The target was the GTP-sensing transcriptional pleiotropic repressor CodY from Bacillota, represented by a sequence that may cover only one domain: MVQIAFSTLSYSELEAIINIIGALEGNEGLLVASKIADQAGITRSVIVNALRKFESAGLIETRSLGMKGTYIKVLNEYLLEELKKKK

The starting design was a helical minibinder of 94 residues: SSEENERKVKFYLEKAMKAKNVSEFKEAAHLVLIYVEGDVAEVAKRLLKRARKLDKRDALDFAKFILRMFGEELSKREKKYFRKVAEELERELQ

Predicted complex (target, then binder):
Amino acid sequence: MVQIAFSTLSYSELEAIINIIGALEGNEGLLVASKIADQAGITRSVIVNALRKFESAGLIETRSLGMKGTYIKVLNEYLLEELKKKK
Amino acid sequence: SSEENERKVKFYLEKAMKAKNVSEFKEAAHLVLIYVEGDVAEVAKRLLKRARKLDKRDALDFAKFILRMFGEELSKREKKYFRKVAEELERELQ
């Protein structure tokens, strides 16, 4: 599962995931994709694609809240711990 | 634990070095970078050398990624290494 999810990521998409997970204060939160994109210097489309790939692999849940942002919940606690260590 | 992560790094690094194509390489390399604790430069250099043998475009993307994501953890000499390799690859890809 984790191995398969990573096999489809570009390096920019991995960078996006690390920044997204690093921005969460726990295992879930509401994030604004454009704000993360600006702060990390990556495009919004890369963020969206990375989230889609991780959600398809069952590693996260996402829900759009429109202008309020995107709700993200990490479903794999081991992954959360390792990614937070990177940023 | 640090000991478990070190074991995972060894395991996935071996898989990356044996990878026959970019897809297999990236799968293993991403996991190495997730679990690595400490001397990132040494591990990244090994991965970069393997990537160069498989696909020059991937190796260039990898070198740029290391500089962006791990640049603050690299010495001046280590950054120079990755920049030099990236410049070489850019010329080769023109």

The site on CodY was largely helical. Binder helix 2 lay against the nonpolar target residues F6, L9, L14 and L83, and the backbone at its end formed hydrogen bonds with target K86. Binder helix 4 packed around target Y11 and reached E15, I18, A40 and G41, while helix 1 met target Y78 and E82. All structures and effects on binding described here came from computational prediction, not from laboratory measurement. Each variant was made from, and compared with, the best design up to that point, termed the baseline.

With K26->W/L31->Q, the target was predicted to be held far more weakly. Binder K26 had rested against target Y11, and L31 against target Q3 and F6. The variant could not be placed reliably on CodY, so its contacts were unknown. Tryptophan may have crowded Y11, and glutamine would be a poorer partner for the F6 ring, but the two effects could not be separated.

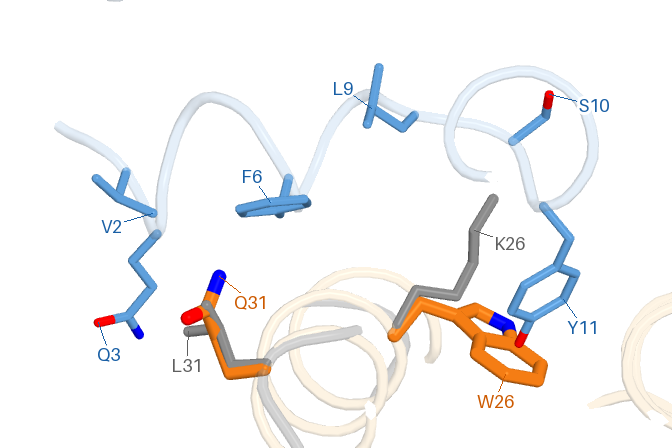
K26->W/L31->Q laid onto the baseline pose near target Q3, F6 and Y11, with old side chains in gray, new ones in orange and target residues in blue. Dashes in these pictures mark polar contacts in a single prediction; the text counts only contacts that most of the models share.

K26->F/Y35->Q greatly destabilized the modelled complex, leaving no dependable binding geometry. An aromatic ring again replaced the flexible lysine beside target Y11, while the binder gave up the tyrosine that had packed against target Y78 and E82. Either crowding at the first position or lost packing at the second could have been responsible.

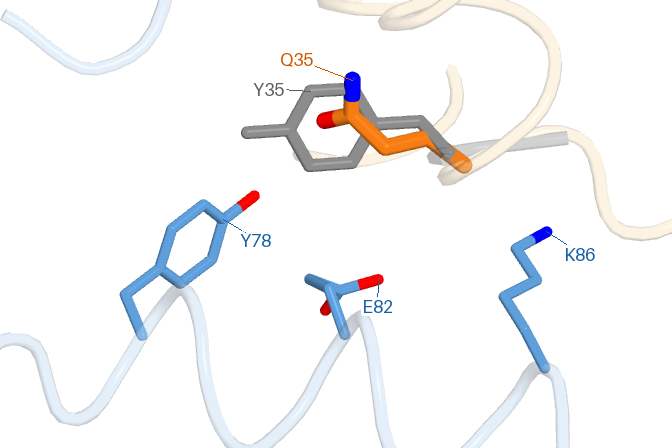
Y35->Q superimposed on the baseline pose, with target Y78, E82 and K86.

With D58->E in place, the target was predicted to be engaged less well than by the baseline. Binder D58, in helix 4, had both touched target Y11 and hydrogen-bonded to it, whereas the variant's position was uncertain. Because glutamate keeps the charge and adds one methylene group, the result suggested that side-chain reach mattered here.

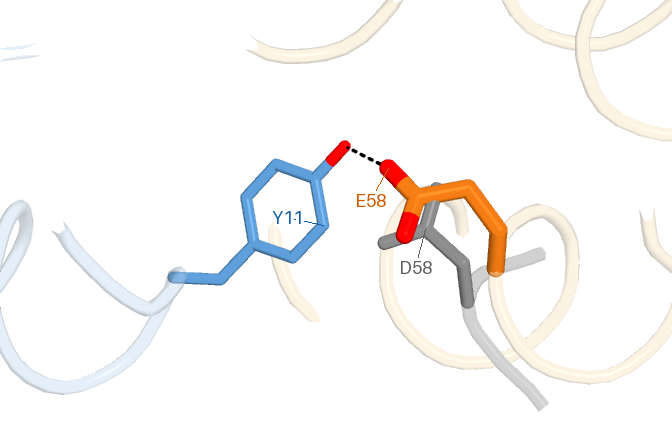
D58->E beside target Y11.

With N5->D/K26->M, the binder was expected to bind less tightly. Binder N5 had formed a hydrogen bond with target E82, and aspartate would put a negative charge beside that carboxylate. Methionine kept a flexible chain at position 26, previously against target Y11, but removed its charge. No trustworthy pose emerged to show which change mattered.

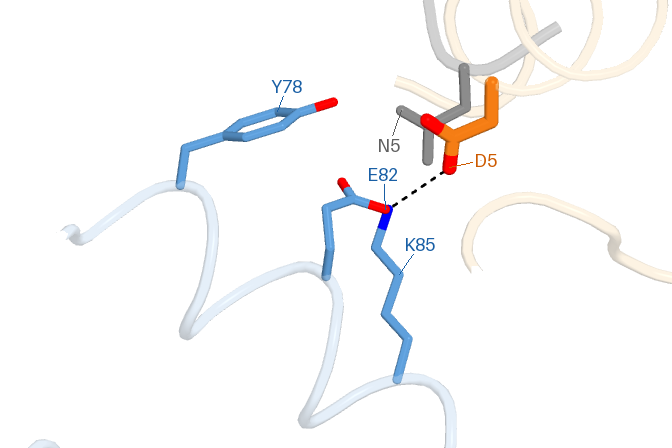
N5->D with target Y78, E82 and K85.

E4->R/Y12->F left the predicted hold on the target about as it was. Binder E4 had lacked a consistent partner, whereas arginine reached target Y78, and phenylalanine settled against target Q3, which Y12 had only grazed. These added contacts from helix 1 brought no evident net benefit, and the starting design remained the baseline.

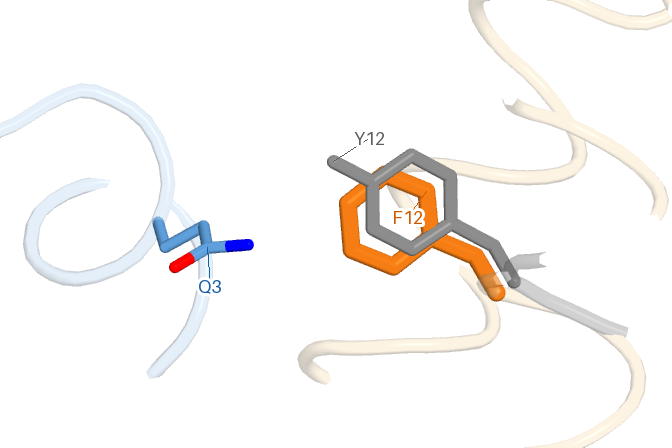
Y12->F beside target Q3.

The computed effect of Y12->W/D61->K was roughly neutral for binding. Tryptophan made fuller contact with target Q3, and binder E27 gained contact with target F6. Lysine at position 61 lay against target Y11 as aspartate had, which suggested that this contact did not depend on a particular charge. Neither substitution was retained.

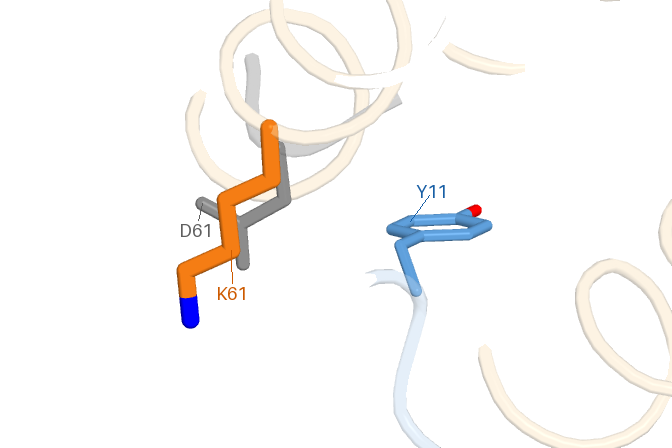
D61->K beside target Y11.

When N5->D was made alone, the target was predicted to be held far more weakly, with no well-defined pose. An asparagine amide can donate a hydrogen bond to target E82, whereas a charged aspartate cannot and would probably repel it. Why the loss had been smaller in combination with K26->M was not apparent from the contacts.

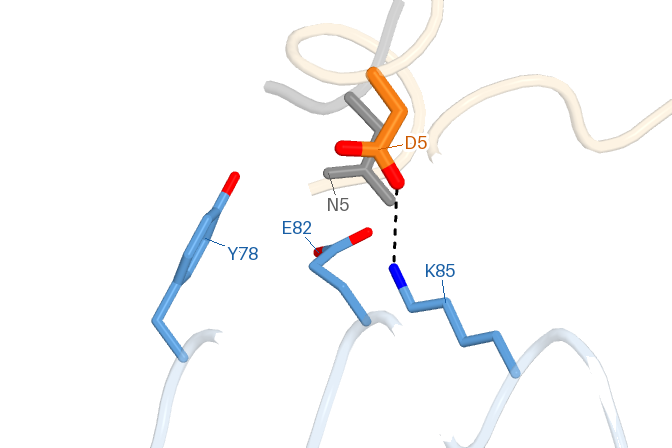
The single substitution N5->D, with target Y78, E82 and K85.

K15->Q/D58->E strongly destabilized the predicted complex, whose arrangement became uncertain. The longer acid presumably disturbed the hydrogen bond to target Y11 again. The loss exceeded that of D58->E alone, although binder K15 had only brushed target Q3, so the contacts did not account for the difference.

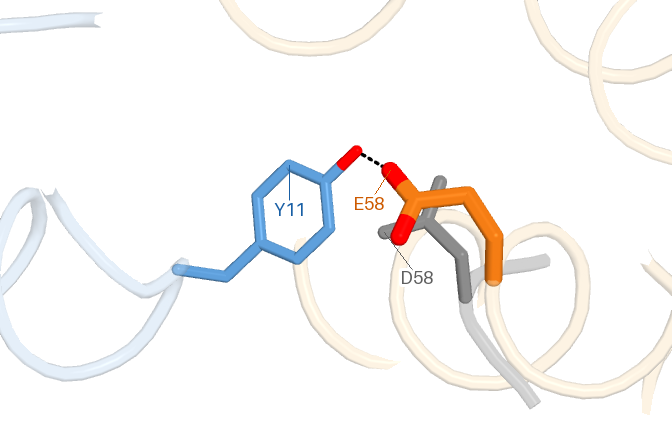
D58->E, from the paired variant, beside target Y11.

With F65->D/R68->Y in place, modelled engagement was far worse than for the baseline. Binder F65 had covered target Y11, L14 and E15, while R68 had formed a salt bridge with E15 and hydrogen bonds to the backbone of target A40 and G41. No reliable pose remained. The pair removed a nonpolar ring and a positive charge while introducing an acid near E15, any of which could have contributed.

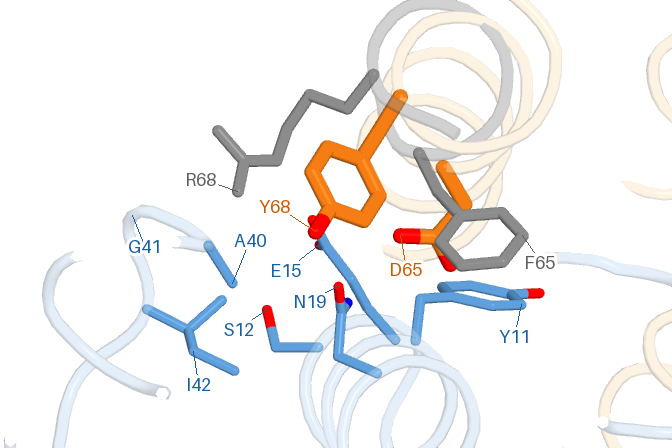
F65->D/R68->Y laid onto the baseline pose near target Y11, E15, A40 and G41.

With H30->M/Y35->L, the binder was expected to bind more tightly. Methionine gave up the histidine's hydrogen bond to the backbone of target F6, but kept the packing against F6, L9, Y11 and L14 and extended it to S10. Binder K26 also gained a hydrogen bond to the backbone of target L9. Leucine at position 35 still touched target E82 but no longer Y78. A flexible, nonpolar chain plausibly suited the hydrophobic patch around position 30, although neither substitution was tested alone. This variant became the baseline.

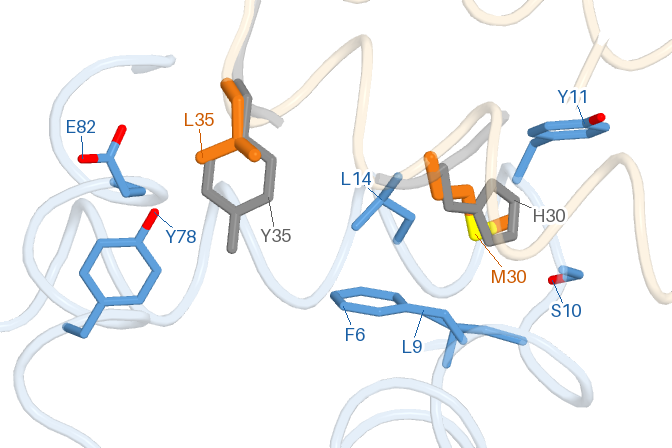
H30->M/Y35->L with target F6, L9, S10, Y11, L14, Y78 and E82.

Y12->S/L33->F left the computed hold essentially unchanged and was not carried forward. Serine lost the marginal contact with target Q3, and binder L31 ceased to pack against target F6. Position 33 bonded to target K86 through its backbone both before and after, which probably explained its tolerance of a different side chain.

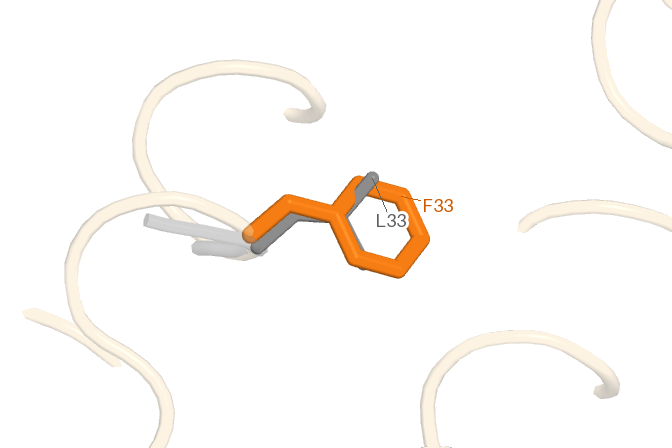
L33->F, with no target residue near enough to be drawn.

The predicted effect of I34->D/L35->A was highly unfavorable for binding. Binder I34 had sat against target F6, E82 and L83, and L35 against E82, but the variant found no convincing placement. Aspartate would bring a charge into largely nonpolar surroundings next to another acid, while alanine would remove most of the adjacent packing surface.

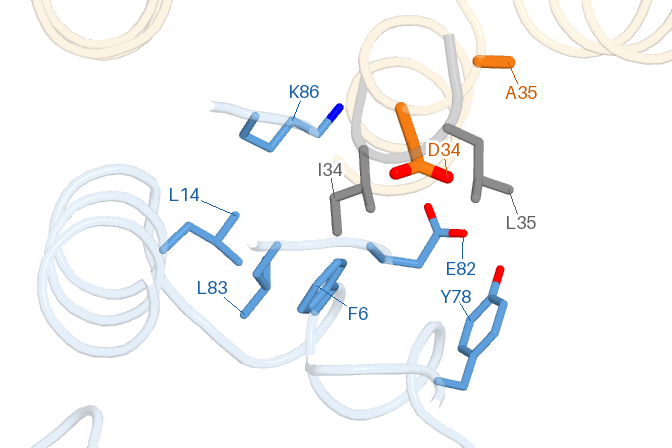
I34->D/L35->A with target F6, Y78, E82, L83 and K86.

With I34->L/R68->M, the target was expected to be held far more weakly, and the pose was again unresolved. Methionine could reproduce neither the arginine's salt bridge to target E15 nor its hydrogen bonds to A40 and G41. Leucine preserved the nonpolar character of position 34 but shifted its branch point, possibly spoiling the fit against target F6 and L83. The loss could not be assigned to either alone.

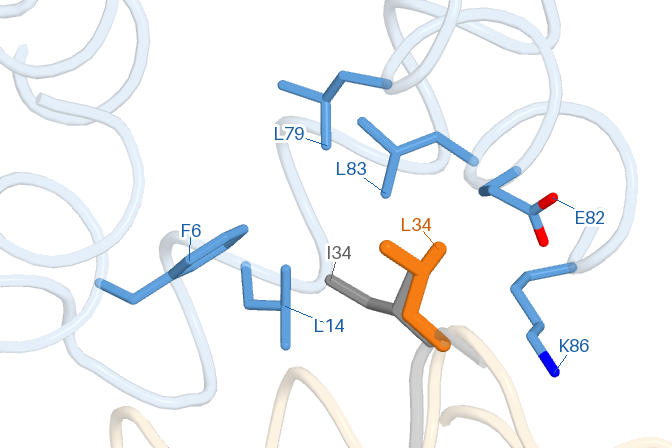
I34->L superimposed on the baseline pose near target F6, L14, L79 and L83.

K26->Y/V36->D severely destabilized the modelled complex, and no new contacts could be established with confidence. Binder K26 had touched target Y11 and bonded to the backbone of L9, an arrangement a rigid ring might not preserve. The backbone of binder V36, in a loop, had bonded to target K86. Aspartate there may have altered the loop or added repulsion where binder E37 already lay close to target E82.

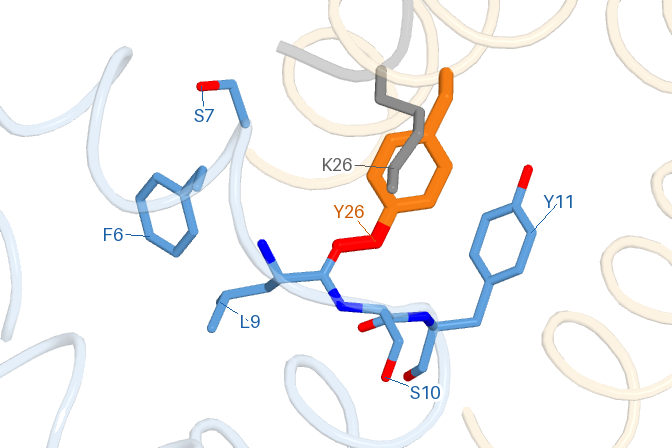
K26->Y with target F6, S7, L9, S10 and Y11.

With I34->V/L35->Y in place, the target was predicted to be engaged far better than by the baseline. Valine, branched at the same carbon as isoleucine, kept the contacts with target F6 and L83 and the backbone bond to K86, but no longer touched E82. The restored tyrosine spanned target Y78 and E82. Binder E4 and K8 also gained packing against Y78, and E27 against F6, although the hydrogen bonds from binder K26 to target L9 and from binder R68 to target G41 disappeared. The smaller valine may have let the helices and the tyrosine settle more favorably. Both substitutions entered the baseline, alongside M30.

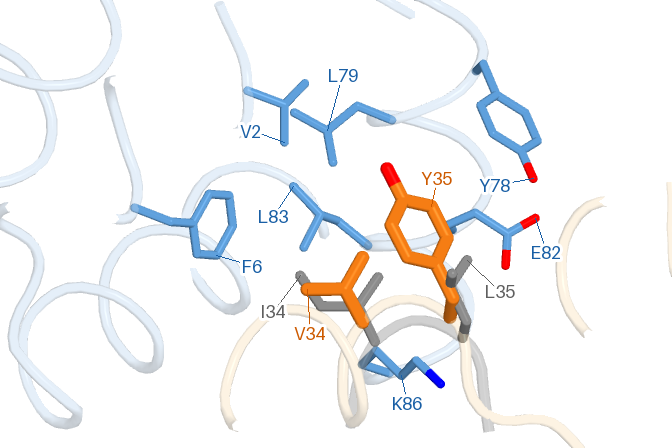
I34->V/L35->Y with target F6, Y78, E82, L83 and K86.

With N5->S/M30->I, the binder was expected to bind far less tightly. Binder N5 had hydrogen-bonded to target Y78 and E82, whereas the shorter serine scarcely reached E82. Isoleucine kept contact with target F6, Y11 and L14 but lost L9 and S10, suggesting that hydrophobicity could not replace the reach of methionine. The newly acquired packing by binder E4, K8 and E27 was also lost, and new contacts of binder L31 with target Q3 and of L33 with target Y11 evidently did not compensate.

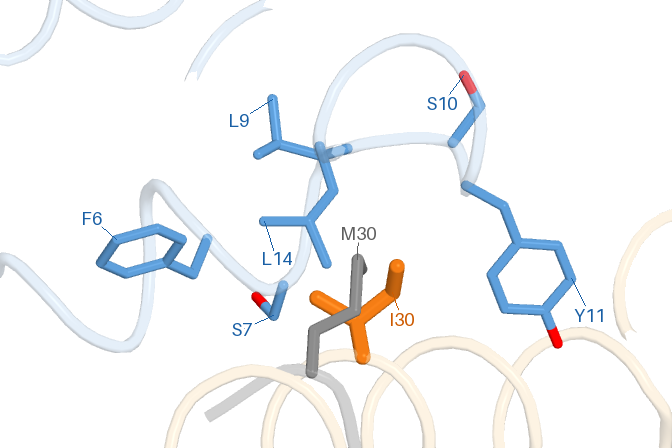
M30->I with target F6, S7, L9, S10, Y11 and L14.

E73->K made the predicted hold on the target tighter, and it was retained. Binder E73, in helix 4, had made no persistent contact, and lysine only skimmed target K85 and K86. Binder R68 recovered its bond to the backbone of target G41, while K8 lost its packing against target Y78. The local contacts did not explain the gain, particularly as the new lysine approached like charges, so an indirect effect on helix 4 was possible.

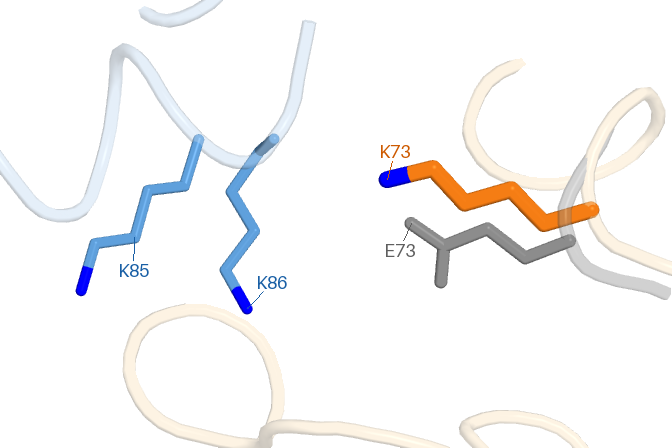
E73->K with target K85 and K86.

The best design overall carried H30->M/I34->V/E73->K, with position 35 returned to tyrosine. Its interface was modelled with confidence, and it was predicted to bind far better than the starting design. Its sequence was: SSEENERKVKFYLEKAMKAKNVSEFKEAAMLVLVYVEGDVAEVAKRLLKRARKLDKRDALDFAKFILRMFGEKLSKREKKYFRKVAEELERELQ

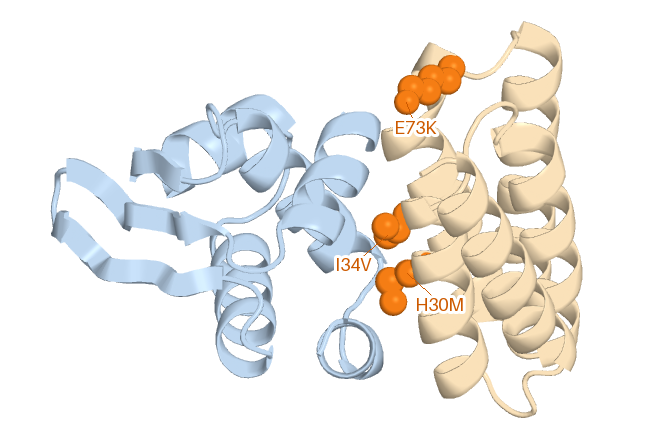
The whole final complex, with the target in pale blue, the binder in pale orange and the side chains changed by H30->M/I34->V/E73->K as orange spheres.

Taken together, the predictions favored a nonpolar center of particular shape on binder helix 2: a long, unbranched methionine at position 30 against target F6, L9, Y11 and L14, a compact valine at 34 against F6 and L83, and a tyrosine at 35 beside E82. Around it, they favored a neutral hydrogen-bond donor at position 5 for target E82, a short acid at 58 for target Y11 and, for unclear reasons, lysine over glutamate at 73. Paired substitutions gave less direct support for lysine at 26, leucine at 31, an aromatic ring at 65 and arginine at 68 opposite target E15. Binder positions 4, 12, 33 and 61 tolerated the changes tried. The predictions argued against an acid at 5 or a longer one at 58 and, on the evidence of pairs only, against aromatic rings at 26, a branched chain at 30 and acids at 34, 36 or 65.